Biochemist: The target is an acylphosphatase-like domain-containing protein from Rhodobacterales: MQMAASEATEHFRITGDVGAAGFAAWITRHARKLGLRGAVLAQDAGQIDVIASGPPDLLDALSLGCSLGPQEVWVEKIERTPATALRVNDFSSMPA

The starting minibinder is: GNYPSGSVTTYRYREGDKLIIEIEDPNGKVNRLEIDGFSREYPYINDADLDFDPETKKLYIEVLFYDKVKDEYYVQNHVLTLSAR

In silico complex, binder last:
Amino acid sequence: MQMAASEATEHFRITGDVGAAGFAAWITRHARKLGLRGAVLAQDAGQIDVIASGPPDLLDALSLGCSLGPQEVWVEKIERTPATALRVNDFSSMPA
Amino acid sequence: GNYPSGSVTTYRYREGDKLIIEIEDPNGKVNRLEIDGFSREYPYINDADLDFDPETKKLYIEVLFYDKVKDEYYVQNHVLTLSAR
Repeated sequence: MQMAASEATEHFRITGDVGAAGFAAWITRHARKLGLRGAVLAQDAGQIDVIASGPPDLLDALSLGCSLGPQEVWVEKIERTPATALRVNDFSSMPA
Repeated sequence: GNYPSGSVTTYRYREGDKLIIEIEDPNGKVNRLEIDGFSREYPYINDADLDFDPETKKLYIEVLFYDKVKDEYYVQNHVLTLSAR
């Protein structure tokens, strides 16, 4: 596995009314389509945490996809901070 | 590297009948998407498709909505140029 020079890893702290059971799958599907690596780490009613690795432009796209959220989800804010990449080849939920 | 150490924040809010999504980088640069026809009642976003062209930096966004008042599905297409600088 080799990281490109333009790759970054970010933690997304997604807040709002975000506890709906399908939201993790929504995030995972969009991240996989964009070709990002990472995982949904944790979710409760008010917050979901994601680690995502890839080009910064695609991280922007993922955050926009998360903000569009499906029925019964209302995202207020996504805070994105630098993070350490997960040792994964794809995108999943609940890796460890 | 070229990615600043500060945080990037995405805000989601309403202005009247528009849904606004803004991505603000640590340098204060903002990328903004406006979605029209987002009434005070919550329209259901059923699905979305995001397709990014790295050569043009254009993000193509197709959003499938359900309009509860008309009992109809409809699609909106949007384009946002993502500028990293």

Structural biologist: All structures and outcomes here come from computational prediction, and none is measured in an assay.

Biochemist: What do Val8Ala and Arg14Tyr do to the starting binder?

Structural biologist: Predicted binding is about the same, so neither is kept. Binder Ala8 retains valine's backbone hydrogen bond to target Arg80, plausibly because strand pairing needs no particular side chain. Tyr14 lies against target Trp74 as arginine does, though binder Arg12 and Phe38 lose that ring.

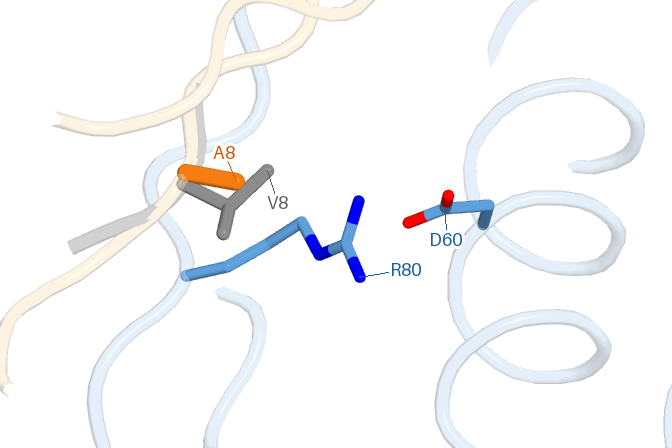
Val8Ala near target Asp60 and Arg80, with the old side chain gray, the new one orange and target residues blue. Throughout, dashed lines are the polar contacts of just the one model drawn; a bond that most other predictions lack is treated as absent in the text.

Biochemist: How about Tyr42Ile with Ile45Leu?

Structural biologist: That candidate is expected to be a weaker binder than the start. Binder position 42, in a loop, makes no lasting contact either way. In the fourth strand, Leu45 still meets target Leu68 but loses isoleucine's backbone hydrogen bond to target Gln71. Isoleucine's branching near the backbone may suit this strand better.

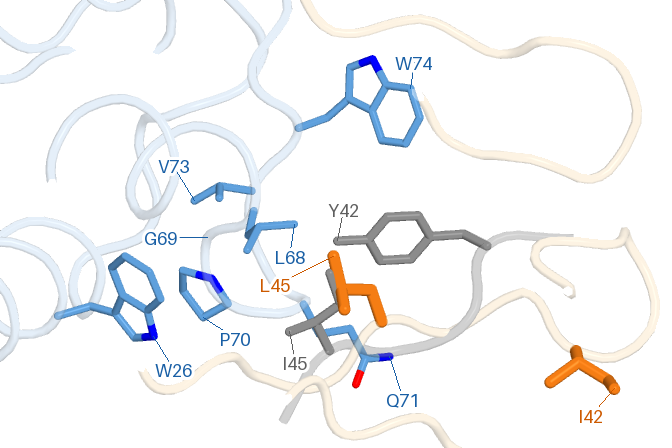
Ile45Leu and Tyr42Ile, with target Trp26, Leu68 and Gln71.

Biochemist: And Tyr11Trp, Ile23His, Asp49Gln and Leu80Tyr together?

Structural biologist: Again, a weaker binder is expected. Binder Trp11 and His23 keep the contacts with target Lys77 and Asp60, respectively, and Tyr80 gains one with target Leu64. However, neutral Gln49 gives up aspartate's salt bridge to target Lys33, and binder Leu33 and Leu50 come away from Leu64. Either loss could contribute.

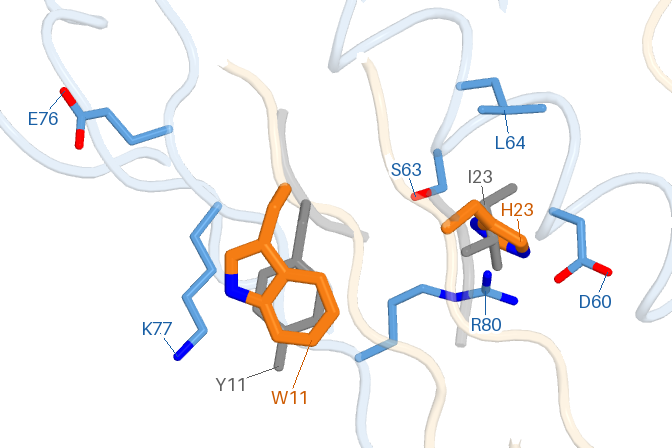
Ile23His and Tyr11Trp, with target Asp60, Leu64 and Lys77.

Biochemist: What about Ser7Thr and Ile23Leu?

Structural biologist: This is expected to be a stronger binder, and it becomes the best design so far. In the first strand, binder Thr7 rests against target Thr81, which serine only grazes. In the second, Leu23 keeps isoleucine's contact with target Asp60 and also reaches Leu64, although binder Leu33 loses that residue. Both mutations may improve the fit of nonpolar surfaces.

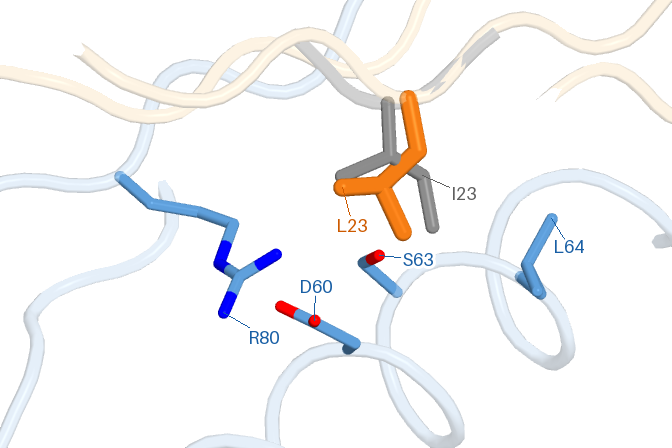
Ile23Leu beside target Asp60, Ser63 and Leu64.

Biochemist: Building on that, what do Leu80Asn and Ala84Ser give?

Structural biologist: They are expected to make a much weaker binder. Binder Leu80 only brushes target Leu64 and Asn80 has no lasting contact, while position 84 stays at the fringe of target Asp57. These small changes explain little, though a polar residue in the sixth strand might unsettle the binder's own fold.

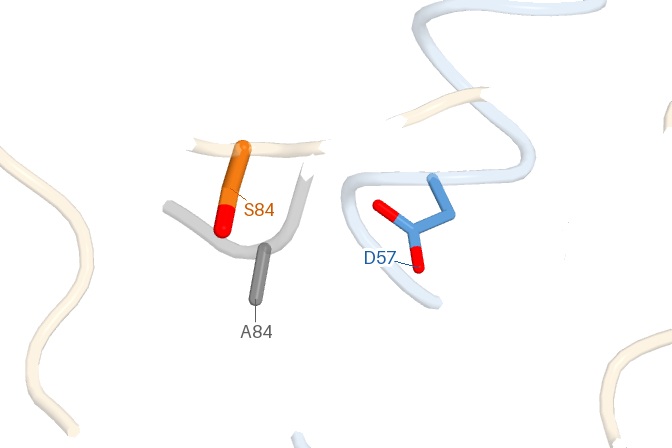
Ala84Ser near target Asp57.

Biochemist: Suppose we take Tyr3Trp, Val8Ile and Tyr44Trp.

Structural biologist: Expect a far weaker binder than the best design so far. In the binder's opening loop, Trp3 meets target Pro82, whereas tyrosine lies against target Ala8 and Glu10. Ile8 and Trp44 keep their partners, target Arg80 and Gln71. Binder Arg12 loses its backbone hydrogen bond to target Glu76, so the extra bulk may disturb strand pairing.

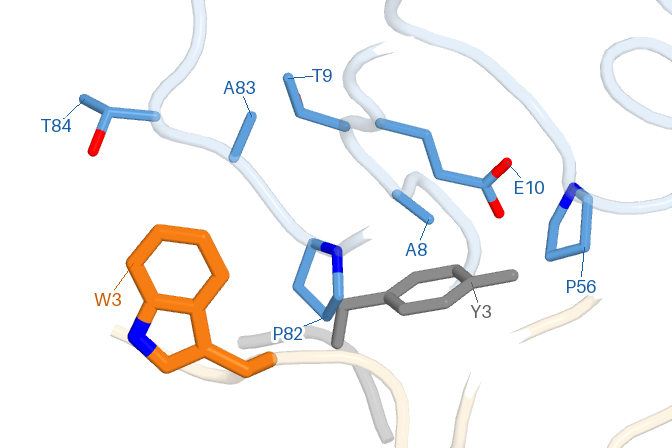
Tyr3Trp with target Ala8, Glu10 and Pro82.

Biochemist: What happens with Asp47Gln, Ala48Leu, Asp49Trp and Phe52Ile?

Structural biologist: The candidate is expected to bind much more weakly. The binder's two aspartates form salt bridges to Arg29 and Lys33 on a target helix, and both bridges vanish. Gln47 finds target Trp26 and His30 instead, while Trp49 finds no stable partner. Leu48 loses alanine's contact with Trp26 and its backbone hydrogen bond to His30. Ile52 keeps phenylalanine's neighbors, target Asp57 and Leu58. Lost charge pairing is a likely contributor.

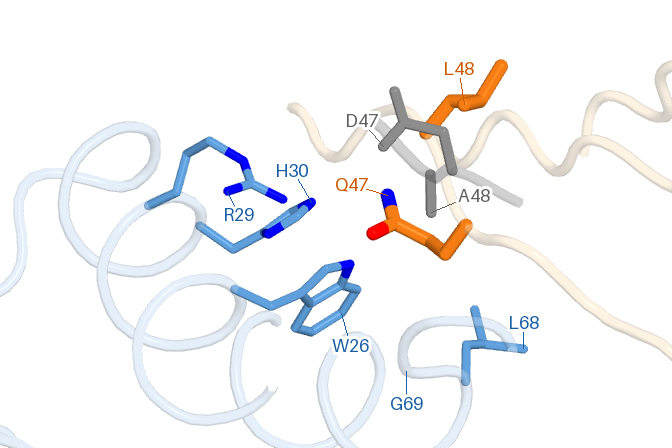
Ala48Leu and Asp47Gln facing target Trp26, Arg29 and His30.

Biochemist: And Ile45Tyr with Leu82Val?

Structural biologist: A much weaker binder is predicted. Binder Tyr45 keeps target Leu68 and hydrogen-bonds to the backbone of target Gly69, while the backbone bond to target Gln71 shifts to binder Asn46. The shorter Val82 retains target Asp57 but loses Asp60. Binder Arg12 also loses its pairing with target Glu76, so local gains may come at the expense of the overall fit.

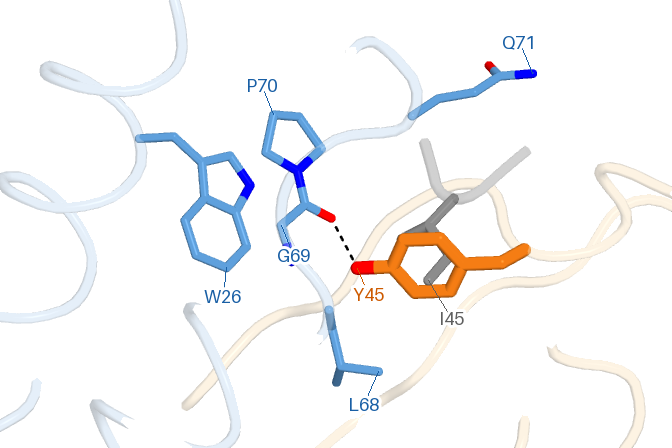
Ile45Tyr beside target Leu68, Gly69 and Gln71.

Biochemist: How do Thr10Val, Arg14Met and Phe52Tyr fare?

Structural biologist: They are expected to give a stronger binder, and all three enter the best design so far. Binder Val10 gives up threonine's hydrogen bond to target Ser63 but keeps its backbone and side-chain contacts with target Ile78, where a nonpolar group of the same shape may sit better. Met14 settles against target Trp74, which arginine only skims by this stage. Tyr52 keeps target Asp57 and Leu58 and adds a hydrogen bond to Asp57. The gain comes despite binder Ile45 losing target Leu68 and Gln71, and no single mutation can claim it.

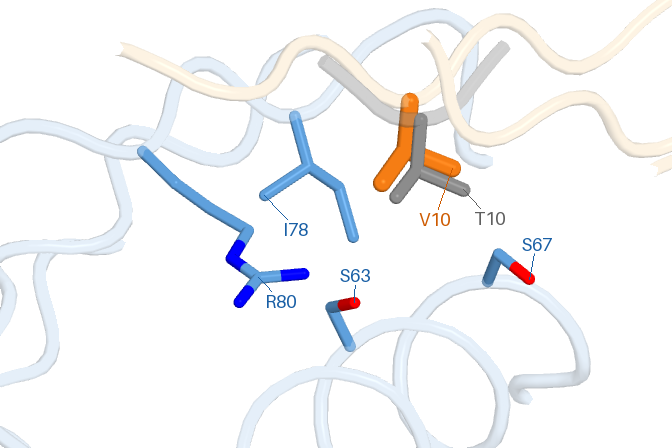
Thr10Val among target Ser63, Ser67 and Ile78.

Biochemist: From there, what about Lys29Gly and Leu82Phe?

Structural biologist: That pair is expected to yield a weaker binder. Binder position 29 has no lasting target contact either way. Phe82 adds target Leu64 to leucine's partners, Asp57 and Asp60, but binder Leu50 loses Leu64. The ring may crowd that patch, or glycine may loosen the third strand.

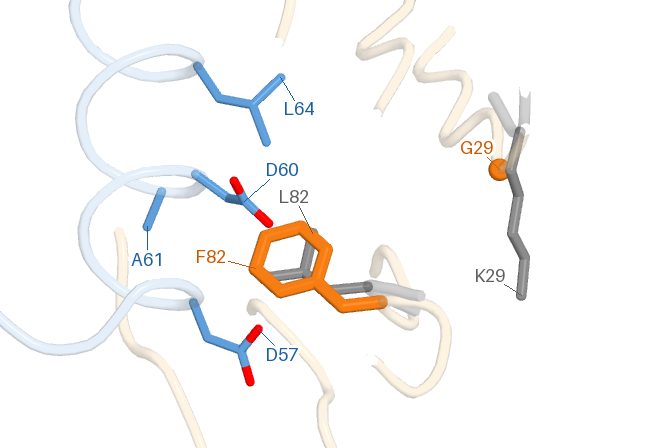
Leu82Phe and Lys29Gly, with target Asp57, Asp60 and Leu64.

Biochemist: Take Leu19Ser, Leu33Lys, Asn46His and Ser83Thr.

Structural biologist: The expectation is a far weaker binder. Binder Leu33 lies against target Leu64 in the best design so far, and Lys33 does not. The other three positions are marginal to the interface before and after, yet binder Arg12 and Ile21 both lose contact with target Ser67. Replacing two strand leucines with polar residues may weaken the sheet's hydrophobic support.

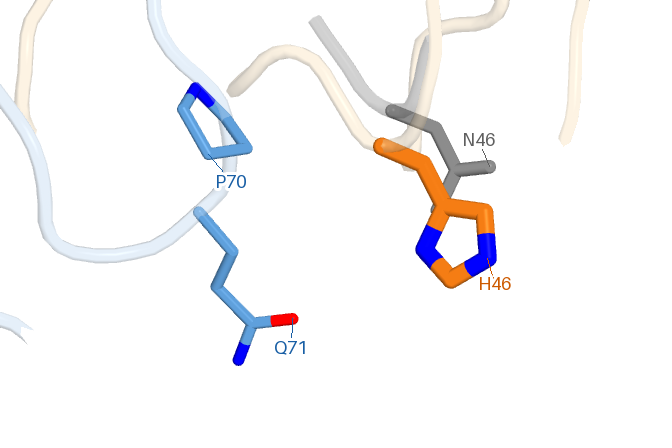
Asn46His near target Pro70 and Gln71.

Biochemist: What comes of Val10Leu, Ile35His, Asp47Leu and Arg85Asp?

Structural biologist: This too is expected to be a much weaker binder. Binder Leu10 adds target Ser63 and Ser67 to Ile78, and Leu47 meets target Trp26, His30 and Gly65. But the salt bridges from binder Asp47 to target Arg29 and from binder Arg85 to target Asp60 disappear, as does position 35's faint contact with target Leu68. Added nonpolar contact apparently fails to compensate.

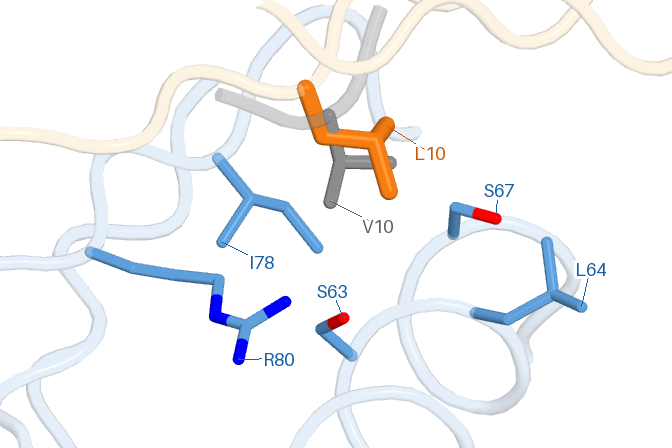
Val10Leu among target Ser63, Ser67 and Ile78.

Biochemist: And Thr7Leu, Val10Gln and Ile35Glu?

Structural biologist: The predicted result is a far weaker binder. Binder Leu7 trades target Arg80 for Glu10 and Pro82, Gln10 adds hydrogen bonds to target Ser63, and Glu35 stays clear of the target. Meanwhile binder Val8 loses its backbone bond to Arg80, and Ile21 leaves target Ser67 and Leu68. Longer side chains may pry the sheet away, and Glu35 puts charge in place of a hydrophobic residue.

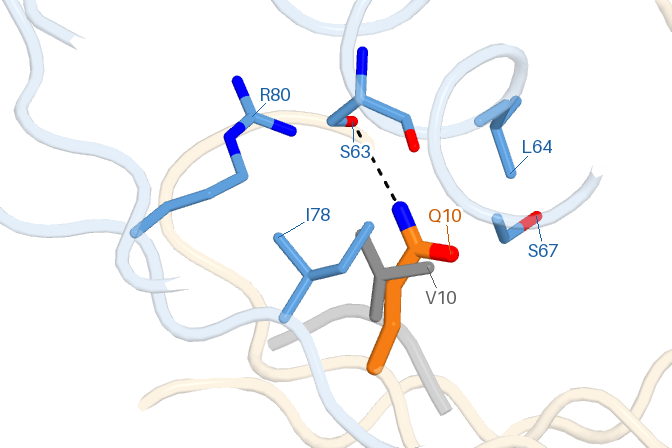
Val10Gln beside target Ser63, Ser67 and Ile78.

Biochemist: How about Val10Tyr, Leu23His and Lys57Arg?

Structural biologist: Binding is expected to be much weaker. Binder Tyr10 keeps target Ile78 and reaches Leu64, which binder Leu50 loses. His23 swaps leucine's contact with target Asp60 for a hydrogen bond to target Arg80. Arg57, though still positive, loses lysine's salt bridge to target Asp57. All three larger replacements for Val10 belong to losing candidates, which suggests limited room, though none comes alone.

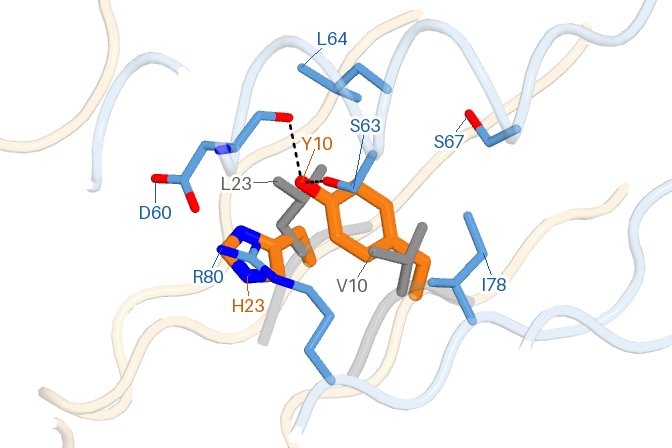
Val10Tyr and Leu23His, with target Asp60, Leu64, Ile78 and Arg80.

Biochemist: What do Phe38Gln, Ala48His, Tyr52Glu and Leu82Met do?

Structural biologist: They are expected to produce a far weaker binder. Binder Gln38 loses phenylalanine's contact with target Trp74. Glu52 replaces the hydrogen bond to target Asp57 with a nearby negative charge, which probably repels it, and Met82 loses Asp57 too. His48 keeps target Trp26 and Leu68 and adds Gly65, but lacks alanine's backbone bond to target His30.

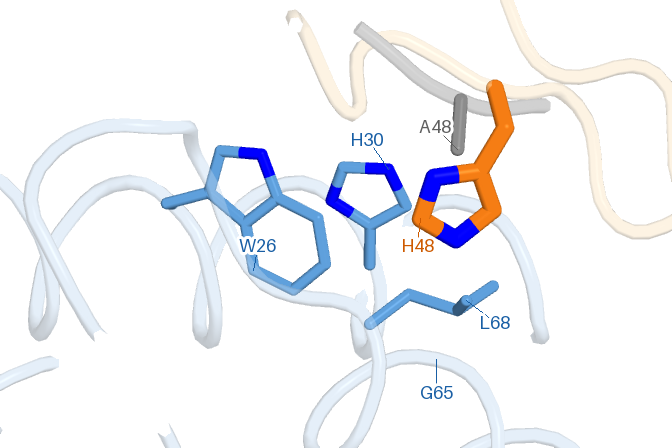
Ala48His among target Trp26, His30, Gly65 and Leu68.

Biochemist: And Phe38Arg, Ala48Arg and Tyr52Gln?

Structural biologist: A much weaker binder is expected, and the complex is too uncertain to read new contacts from. The mutations remove the rings that meet target Trp74 and Leu58, and put a positive charge where alanine meets target Trp26 and Leu68, near Arg29 and Lys33. Any of these could be costly.

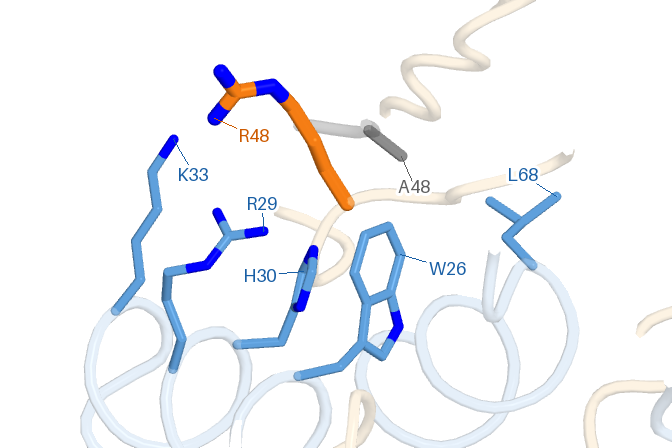
Ala48Arg, laid onto the earlier design's pose, with target Trp26, Arg29, His30 and Lys33.

Biochemist: What about Asp36Pro, Ala48Tyr, Asp51Glu and Thr81Asp?

Structural biologist: This candidate is expected to be a stronger binder than the best design so far, and all four mutations are kept. Binder Tyr48 keeps target Trp26 and Leu68, gives up the backbone bond to target His30, and lies against His30 and Gly65. Binder Asp47 gains Trp26 and a hydrogen bond to His30, while Leu50 moves from target Leu64 and Gly65 to Ala61. The broad ring plausibly fills the space between the target's helices. The other three positions have no lasting target contact, but could help indirectly.

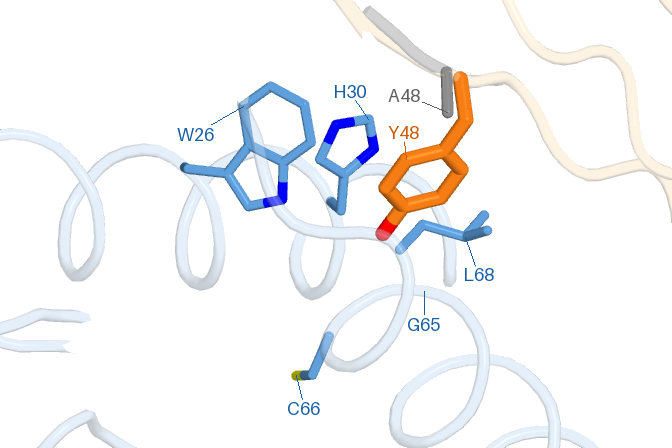
Ala48Tyr among target Trp26, His30, Gly65 and Leu68.

Biochemist: Which design is best overall?

Structural biologist: That one, which also carries Ser7Thr, Ile23Leu, Thr10Val, Arg14Met and Phe52Tyr. It is expected to be a far stronger binder than the start, and its interface is confidently predicted. Its sequence is: GNYPSGTVTVYRYMEGDKLIIELEDPNGKVNRLEIPGFSREYPYINDYDLEYDPETKKLYIEVLFYDKVKDEYYVQNHVLDLSAR

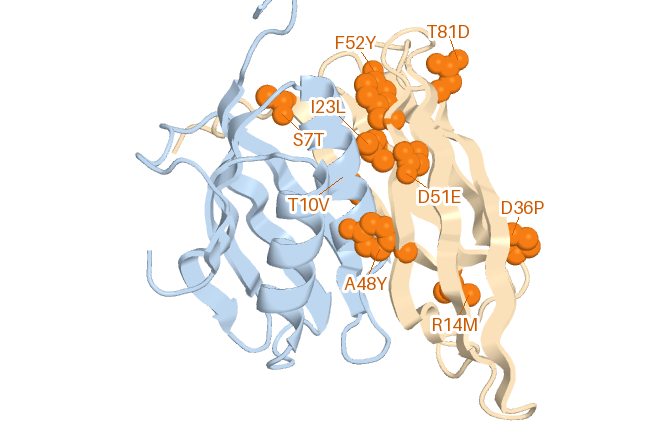
The whole final complex, with the target pale blue, the binder pale orange and side chains that differ from the start as orange spheres.

Biochemist: So what does this target want from a binder?

Structural biologist: The predictions favor a first strand that pairs with the backbone of target Glu76, Ile78 and Arg80, with compact side chains at binder positions 7, 8 and 10, and Arg12 hydrogen-bonding to the backbone of target Ser67 and Val75. They favor nonpolar cover for target Leu64 and Leu68 from binder Ile21, Leu23, Leu33, Ile45 and Ile61, and for target Trp74 from Met14 and Phe38. Tyrosine suits binder position 48, against target Trp26 and His30, and position 52, beside target Asp57 and Leu58, where Leu82 also sits.

Around these they favor matched charges: binder Asp47 and Asp49 for target Arg29 and Lys33, and binder Lys57 and Arg85 for target Asp57 and Asp60. They disfavor removing those salt bridges, enlarging position 10, putting an acid beside target Asp57, or making the sheet's hydrophobic residues polar. Since every candidate combines mutations, these preferences are inferences from groups of changes.